Engineer: The target is a LysR family transcriptional regulator from Actinomycetes, possibly just one domain of it.

Its sequence is: MELQQLRYAVAIAEEQSFTRAAERCFVVQSALSRQIKSLEGELGVRLFARTSRKVEATPAGEAFVEQARLCLRAAERAKVAAAAAHGEIRGSLTIGVDC

The starting minibinder, 81 residues long, is: GPEEEVRRKKEEIERRLKELGLRSQVLITQYRAKGRIRYDVDVFYFFGKDKEDYREDVREIIKVVREVVPKARLWIHILFQ

Folding the sequences together gives this model.
Amino acid sequence: MELQQLRYAVAIAEEQSFTRAAERCFVVQSALSRQIKSLEGELGVRLFARTSRKVEATPAGEAFVEQARLCLRAAERAKVAAAAAHGEIRGSLTIGVDC
Amino acid sequence: GPEEEVRRKKEEIERRLKELGLRSQVLITQYRAKGRIRYDVDVFYFFGKDKEDYREDVREIIKVVREVVPKARLWIHILFQ
Repeated sequence: MELQQLRYAVAIAEEQSFTRAAERCFVVQSALSRQIKSLEGELGVRLFARTSRKVEATPAGEAFVEQARLCLRAAERAKVAAAAAHGEIRGSLTIGVDC
Repeated sequence: GPEEEVRRKKEEIERRLKELGLRSQVLITQYRAKGRIRYDVDVFYFFGKDKEDYREDVREIIKVVREVVPKARLWIHILFQ
């Protein structure tokens, strides 16, 4: 499972279209679709279903995308933490605050 | 646009925290979920060894973030030096 596959899944969920998600991600639609099929194969579930003329996340897809956003944000946090910790960070504590 | 709005919010939070003496770095992510624009905010707080307790600082950080981005999901990362 690759971070780029998570970006594609989030894009499809937000755009509700493989074509628009591919445009947003600067790849051809067939490449994005192949990566999603690979991801679904790895997970053993379908993340997206086509209904009528649009794409919708399945229940598994909705759950996956929520976690995928958290994962992508954690990757960005790691970059910031590495840059910020250049020097002498000896420990950390993370507090989640309800909105 | 959206990128400029995020930058403006980030700069405002960083400015206010600096005025309070709270050394920090801020990350804001804007995203769309269920047809709504949403924000996630991470505050990296560099905790000074001259302080005994971070809890009052955390309350100040929460207050600042809520005033700038009222409905954001917020994570505060306290970095001990």

What is the site like?

Analyst: It combines a helical surface, running from charged Glu66, Arg69, Arg73 and Arg77 to nonpolar Val80, Ala81 and Ala84, with a loop and a strand spanning Arg90 to Val97. All structures and effects on binding here are computed rather than measured.

Engineer: What do K71V, in a binder loop, and W75I, in its third strand, do?

Analyst: They are expected to leave affinity about the same. The binder has no reliable placement before or after, so the starting design remains the current lead.

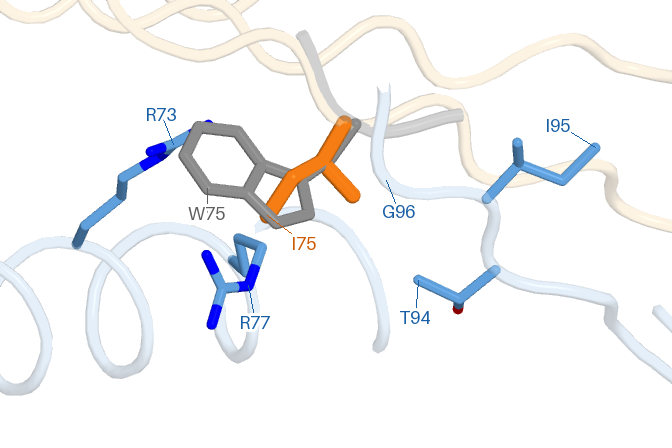
W75I is shown near target Arg73, Arg77 and Thr94, with the old side chain gray, the new one orange and target residues blue. The close-ups each come from a single predicted structure, whose polar contacts are dashed; the description keeps to bonds found in a majority of the models.

Engineer: And K71M with L79F, also in the third strand?

Analyst: Predicted affinity is essentially unchanged. Phe79 now rests against target Ala81, Ile89 and Ser92, and Met71 grazes target Cys99, but these contacts bring no advantage, and neither substitution is kept.

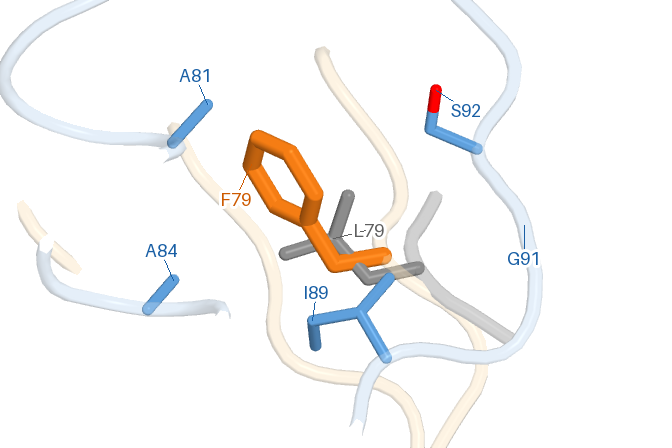
L79F is shown with target Ala81, Ile89 and Ser92.

Engineer: What about the loop substitution A72M alone?

Analyst: No real change in affinity is expected. With either side chain, the binder's position is uncertain, so the starting design stays.

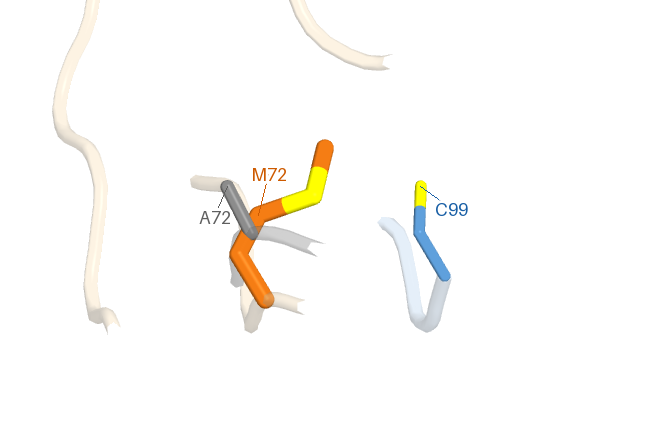
A72M appears beside target Cys99.

Engineer: How do L27M and T29Y fare in the first strand?

Analyst: They are expected to enhance affinity, and this design becomes the current lead. The binder now has a defined placement, with Tyr29 against target Arg73 and Met27 brushing target Glu76 and Val80. An aromatic ring offers arginine a broader surface than threonine does, which may help, though the two substitutions are not separated here.

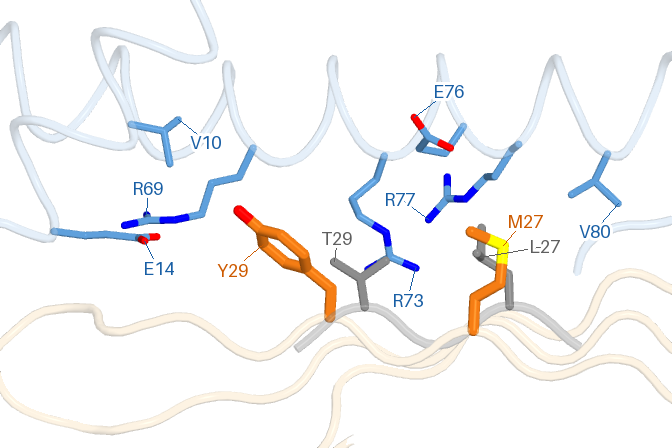
L27M and T29Y are shown with target Arg73, Glu76 and Val80.

Engineer: What follows from Y31D in the first strand and I62M in the second helix?

Analyst: The pair is expected to reduce affinity. In the current lead, Tyr31 lies against target Arg69 and Ile62 against target Val97; afterward, the binder cannot be placed reliably. Losing either the ring or the branched side chain could be responsible.

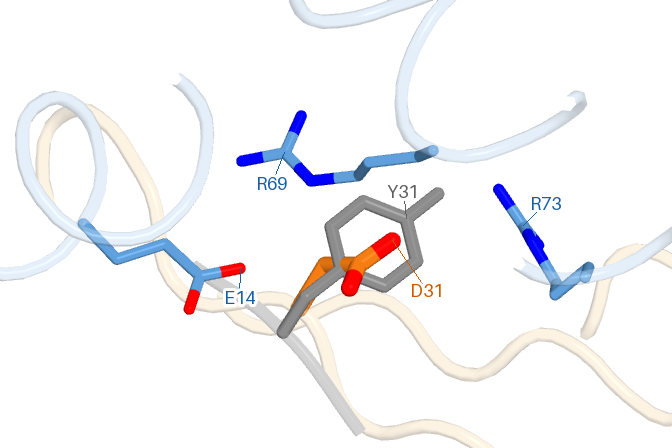
Y31D is drawn with target Glu14, Arg69 and Arg73.

Engineer: Does reversing a loop charge with E52K matter?

Analyst: Expected affinity holds steady, and the current lead stays. Neither glutamate nor lysine makes a lasting target contact here, which probably explains the indifference.

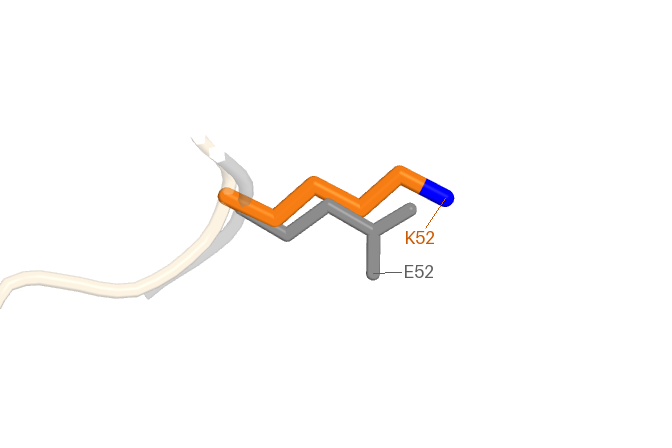
E52K is shown with no target residue close enough to draw.

Engineer: What about R73H in the binder's third strand?

Analyst: A reduction in affinity is expected. Binder Arg73 forms a salt bridge with target Glu66, whereas the histidine design has no dependable placement. Histidine is shorter and mostly neutral, so it probably cannot replace that pairing.

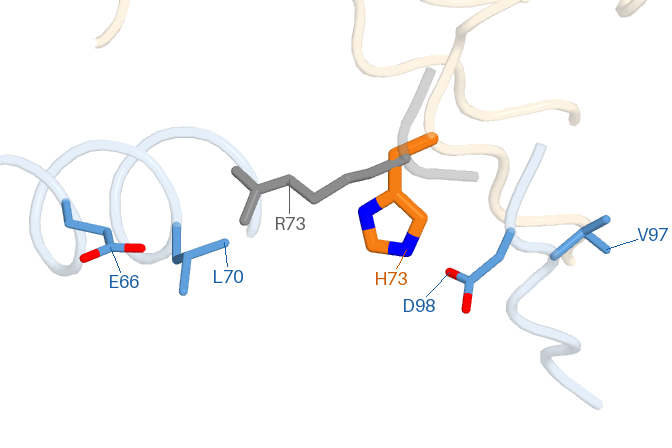
Binder R73H is shown with target Glu66, Leu70, Val97 and Asp98.

Engineer: And F44L in the second strand?

Analyst: It is expected to enhance affinity greatly, making this design the current lead. Phe44 lies against target Arg77 and Val80, while Leu44 settles on target Val80 and Ala81. Binder Arg23 gains a hydrogen bond to the target's Ala84 backbone and contact with its His86, and binder Gln25 meets target Val80, although binder Trp75 leaves target Arg77. The smaller leucine may let the binder's sheet sit more snugly on the helix.

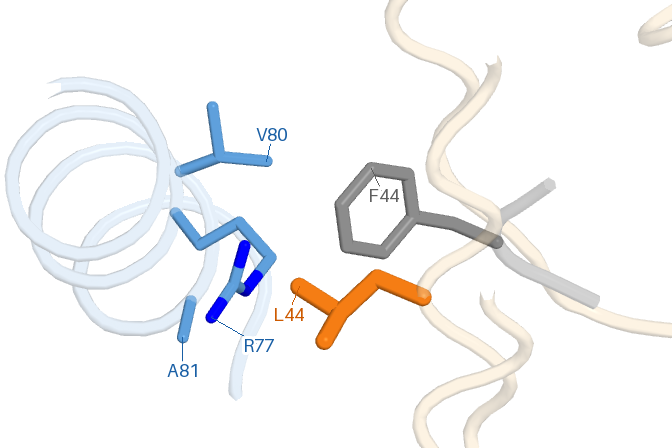
F44L appears with target Arg77, Val80 and Ala81.

Engineer: Back in the first strand, what does Y29N do?

Analyst: It is expected to reduce affinity sharply. Tyr29 lies against target Arg73, which the shorter asparagine hardly reaches. New contacts, including a salt bridge from binder Asp42 to that arginine, do not compensate, suggesting that the ring itself matters.

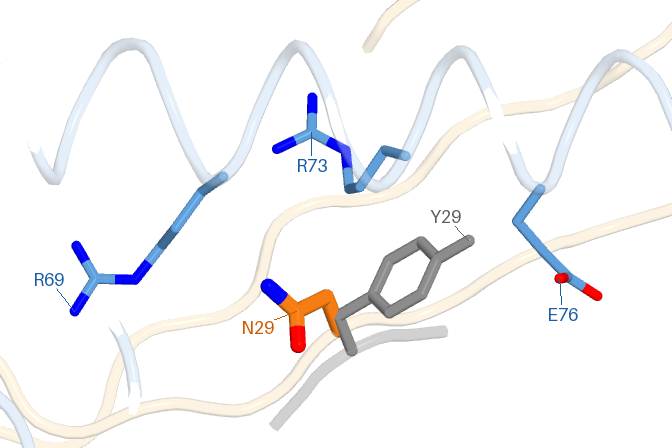
Y29N is shown with target Arg69, Arg73 and Glu76.

Engineer: How about F46N in the second strand with Y54R in the second helix?

Analyst: Expected affinity falls steeply. Phe46 covers target Ala84 and Tyr54 leans on target Leu93, but Asn46 has no persistent contact and Arg54 only skims that leucine. Binder Arg23 also loses its hydrogen bond. Polar replacements probably suit these nonpolar spots poorly, though their separate costs are unknown.

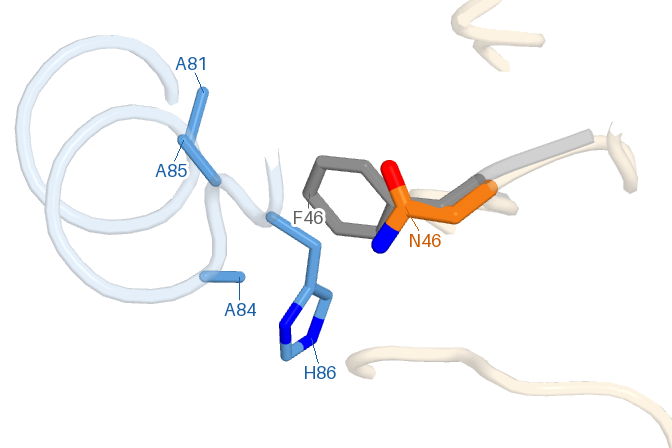
F46N is drawn with target Ala81, Ala84, Ala85 and His86.

Engineer: What if binder R73H comes with F80D, at the other end of the third strand?

Analyst: That design is expected to reduce affinity greatly. Binder His73 loses the bridge to target Glu66 and the contact with target Cys99. Asp80 keeps the backbone hydrogen bonds to target Arg90 and Gly91 and adds a salt bridge to that arginine, but gives up phenylalanine's packing against target Ser92 and Leu93. The new charge pairing apparently cannot offset the combined losses.

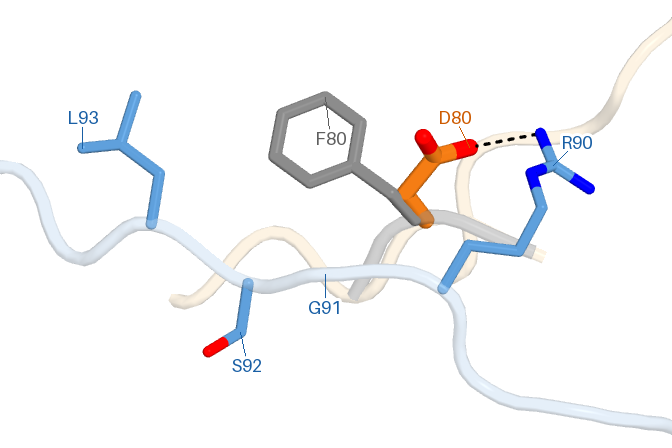
F80D is shown with target Arg90, Gly91, Ser92 and Leu93.

Engineer: And L74V with F80Y, in the same strand?

Analyst: A large reduction in affinity is expected here too. Val74 keeps the backbone hydrogen bond to target Val97 but loses leucine's packing against it, while Tyr80 retains phenylalanine's contacts. The shorter valine is a plausible cause, but a cost from tyrosine's hydroxyl cannot be excluded.

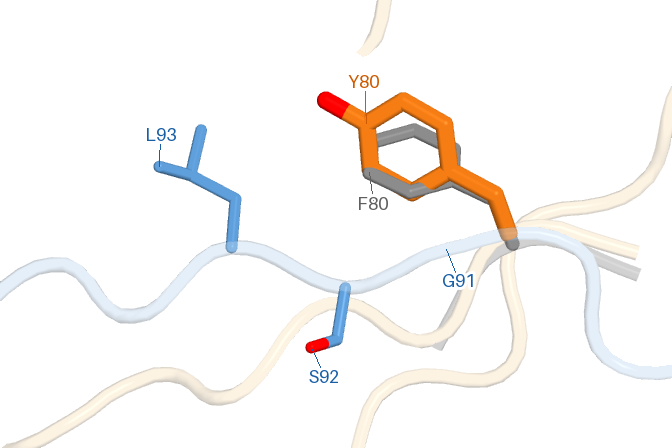
F80Y appears with target Gly91, Ser92 and Leu93.

Engineer: What do D40A and F46L do together in the second strand?

Analyst: They are expected to reduce affinity substantially. Asp40 forms a salt bridge with target Arg73, and Phe46 contacts target Ala84; with both replaced, the binder's placement becomes uncertain. Alanine cannot pair with arginine's charge, but this design alone cannot apportion the loss.

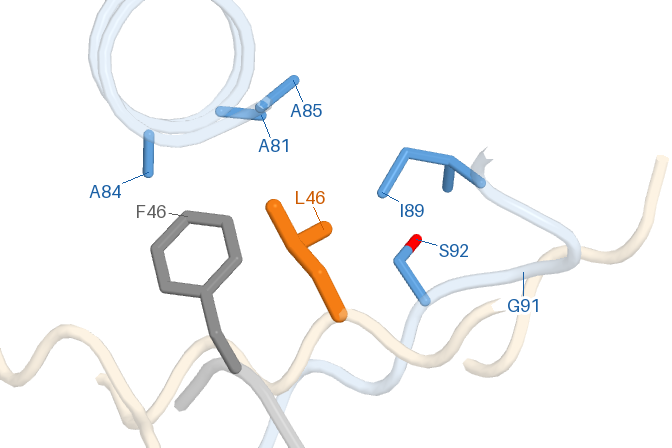
F46L is drawn with target Ala81, Ala84, Ala85 and Ile89.

Engineer: What about I76Y, midway along the third strand?

Analyst: Predicted affinity drops a long way. Tyr76 preserves isoleucine's backbone hydrogen bond to target Ile95 and adds packing against target Ile95 and Val97. However, binder Val58 and Ile62 lose their contacts with those same residues, so the bulky ring may be crowding out the binder's second helix.

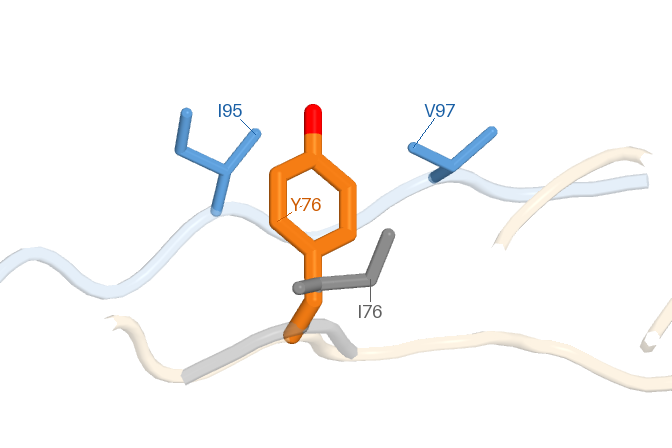
I76Y is shown with target Ile95 and Val97.

Engineer: And I76N at that position?

Analyst: It too is expected to reduce affinity greatly. Asn76 loses the backbone bond and only grazes target Leu70 and Thr94. The binder shifts, pairing its Tyr39 and Val41 with target Val97 and Ile95 instead. Taken together, the two variants suggest that this position needs a nonpolar side chain of moderate size.

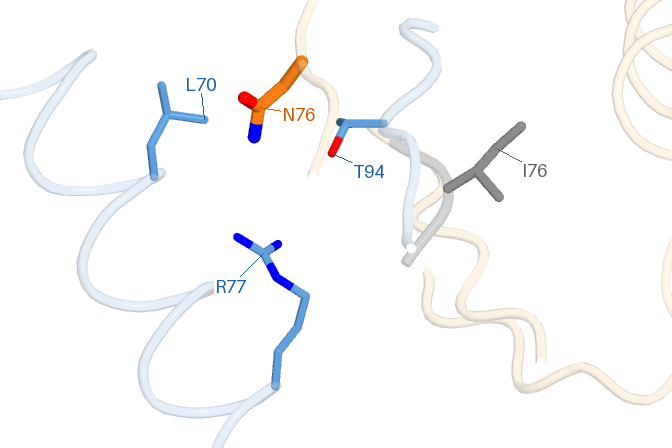
I76N is shown with target Leu70, Arg77 and Thr94, with the old binder laid onto the new pose.

Engineer: What does F46L do by itself?

Analyst: It is expected to reduce affinity. Leucine still contacts target Ala84, but binder Arg23, Gln25 and Leu79 lose their packing against target His86, Ala84 and Ile89, respectively. The larger ring may support that neighborhood. The loss is milder than with D40A included, which suggests that Asp40 also contributes.

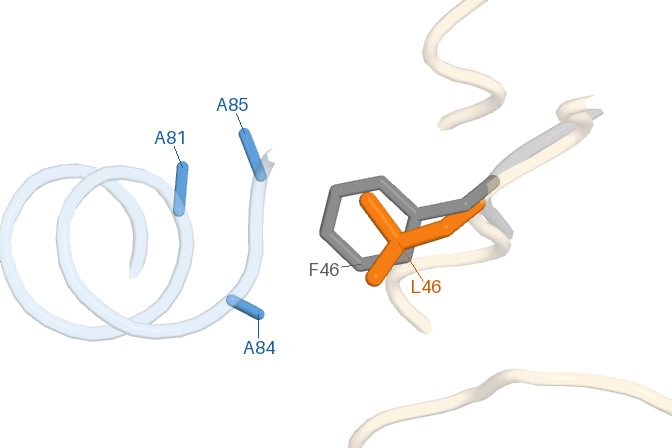
F46L appears with target Ala81, Ala84 and Ala85.

Engineer: How does M27Q in the first strand fare with Q81D at the binder's tail?

Analyst: Reduced affinity is expected, so the F44L design remains the current lead. Gln27 gives up methionine's contacts with target Arg77 and Val80, and binder Asp42 stops packing against that arginine. Asp81 stays against target Ile89 and adds hydrogen bonds to the backbone of target His86 and Gly87. Either substitution could account for the loss.

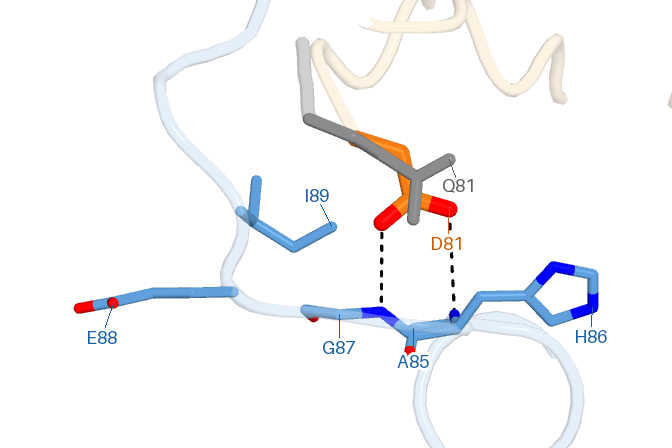
Q81D is drawn with target His86, Gly87 and Ile89.

Engineer: And M27Q with Y39H in the second strand?

Analyst: This pair is expected to enhance affinity, and it becomes the current lead. Gln27 again loses methionine's contacts, and neither Tyr39 nor His39 holds a target contact, so the local contacts do not explain the gain. It may be indirect: binder Phe46 and Gln81 now reach target Ala85, and Gln81's backbone forms a hydrogen bond with target Arg90. Neither substitution can be credited alone.

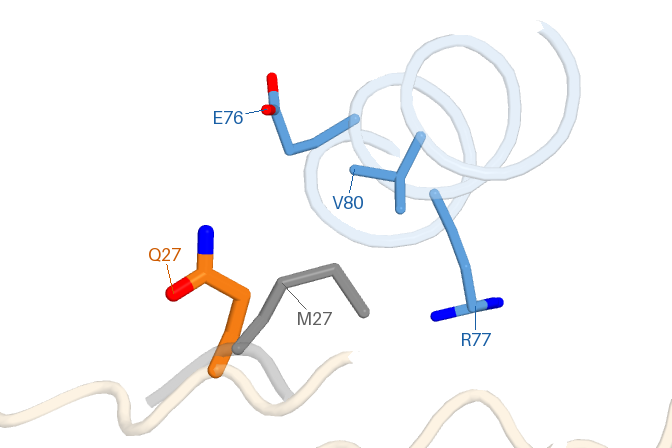
M27Q is shown with target Glu76, Arg77 and Val80.

Engineer: Which design comes out best overall?

Analyst: That one, which carries L27Q, T29Y, Y39H and F44L relative to the start. Together they are expected to enhance affinity greatly, and the interface is predicted with confidence.

Its sequence is: GPEEEVRRKKEEIERRLKELGLRSQVQIYQYRAKGRIRHDVDVLYFFGKDKEDYREDVREIIKVVREVVPKARLWIHILFQ

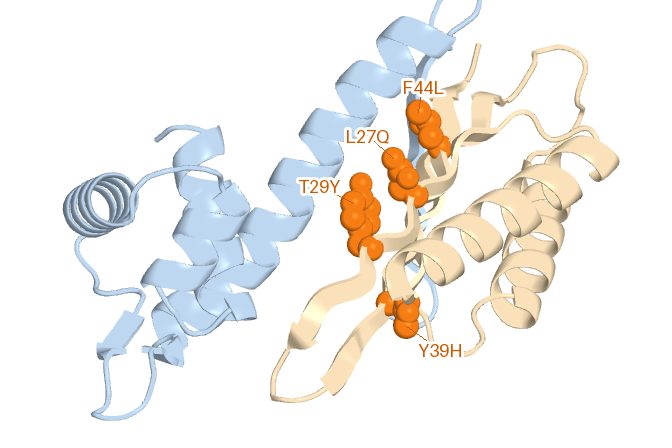
The whole final complex shows the target in pale blue and the binder in pale orange, with side chains that differ from the start as orange spheres.

Engineer: So what does this target want from a binder?

Analyst: The predictions favor pairing with the target's strand through the backbones of binder Leu74, Ile76, Ile78 and Phe80, while binder Tyr54, Val58 and Ile62 cover target Leu93, Ile95 and Val97. At the nonpolar end of the target's helix, they favor leucine at binder position 44 and phenylalanine at 46, so the same swap can help at one spot and hurt at the next.

Along the charged stretch, they favor binder Tyr29 and Tyr31 against target Arg73 and Arg69, binder Asp40 and Asp42 opposite target Arg73 and Arg77, and the binder's own Arg73 opposite target Glu66. They disfavor trading interface rings for small polar side chains, shortening that binder arginine to histidine, and making position 76 bulky or polar, even where new contacts appear in exchange.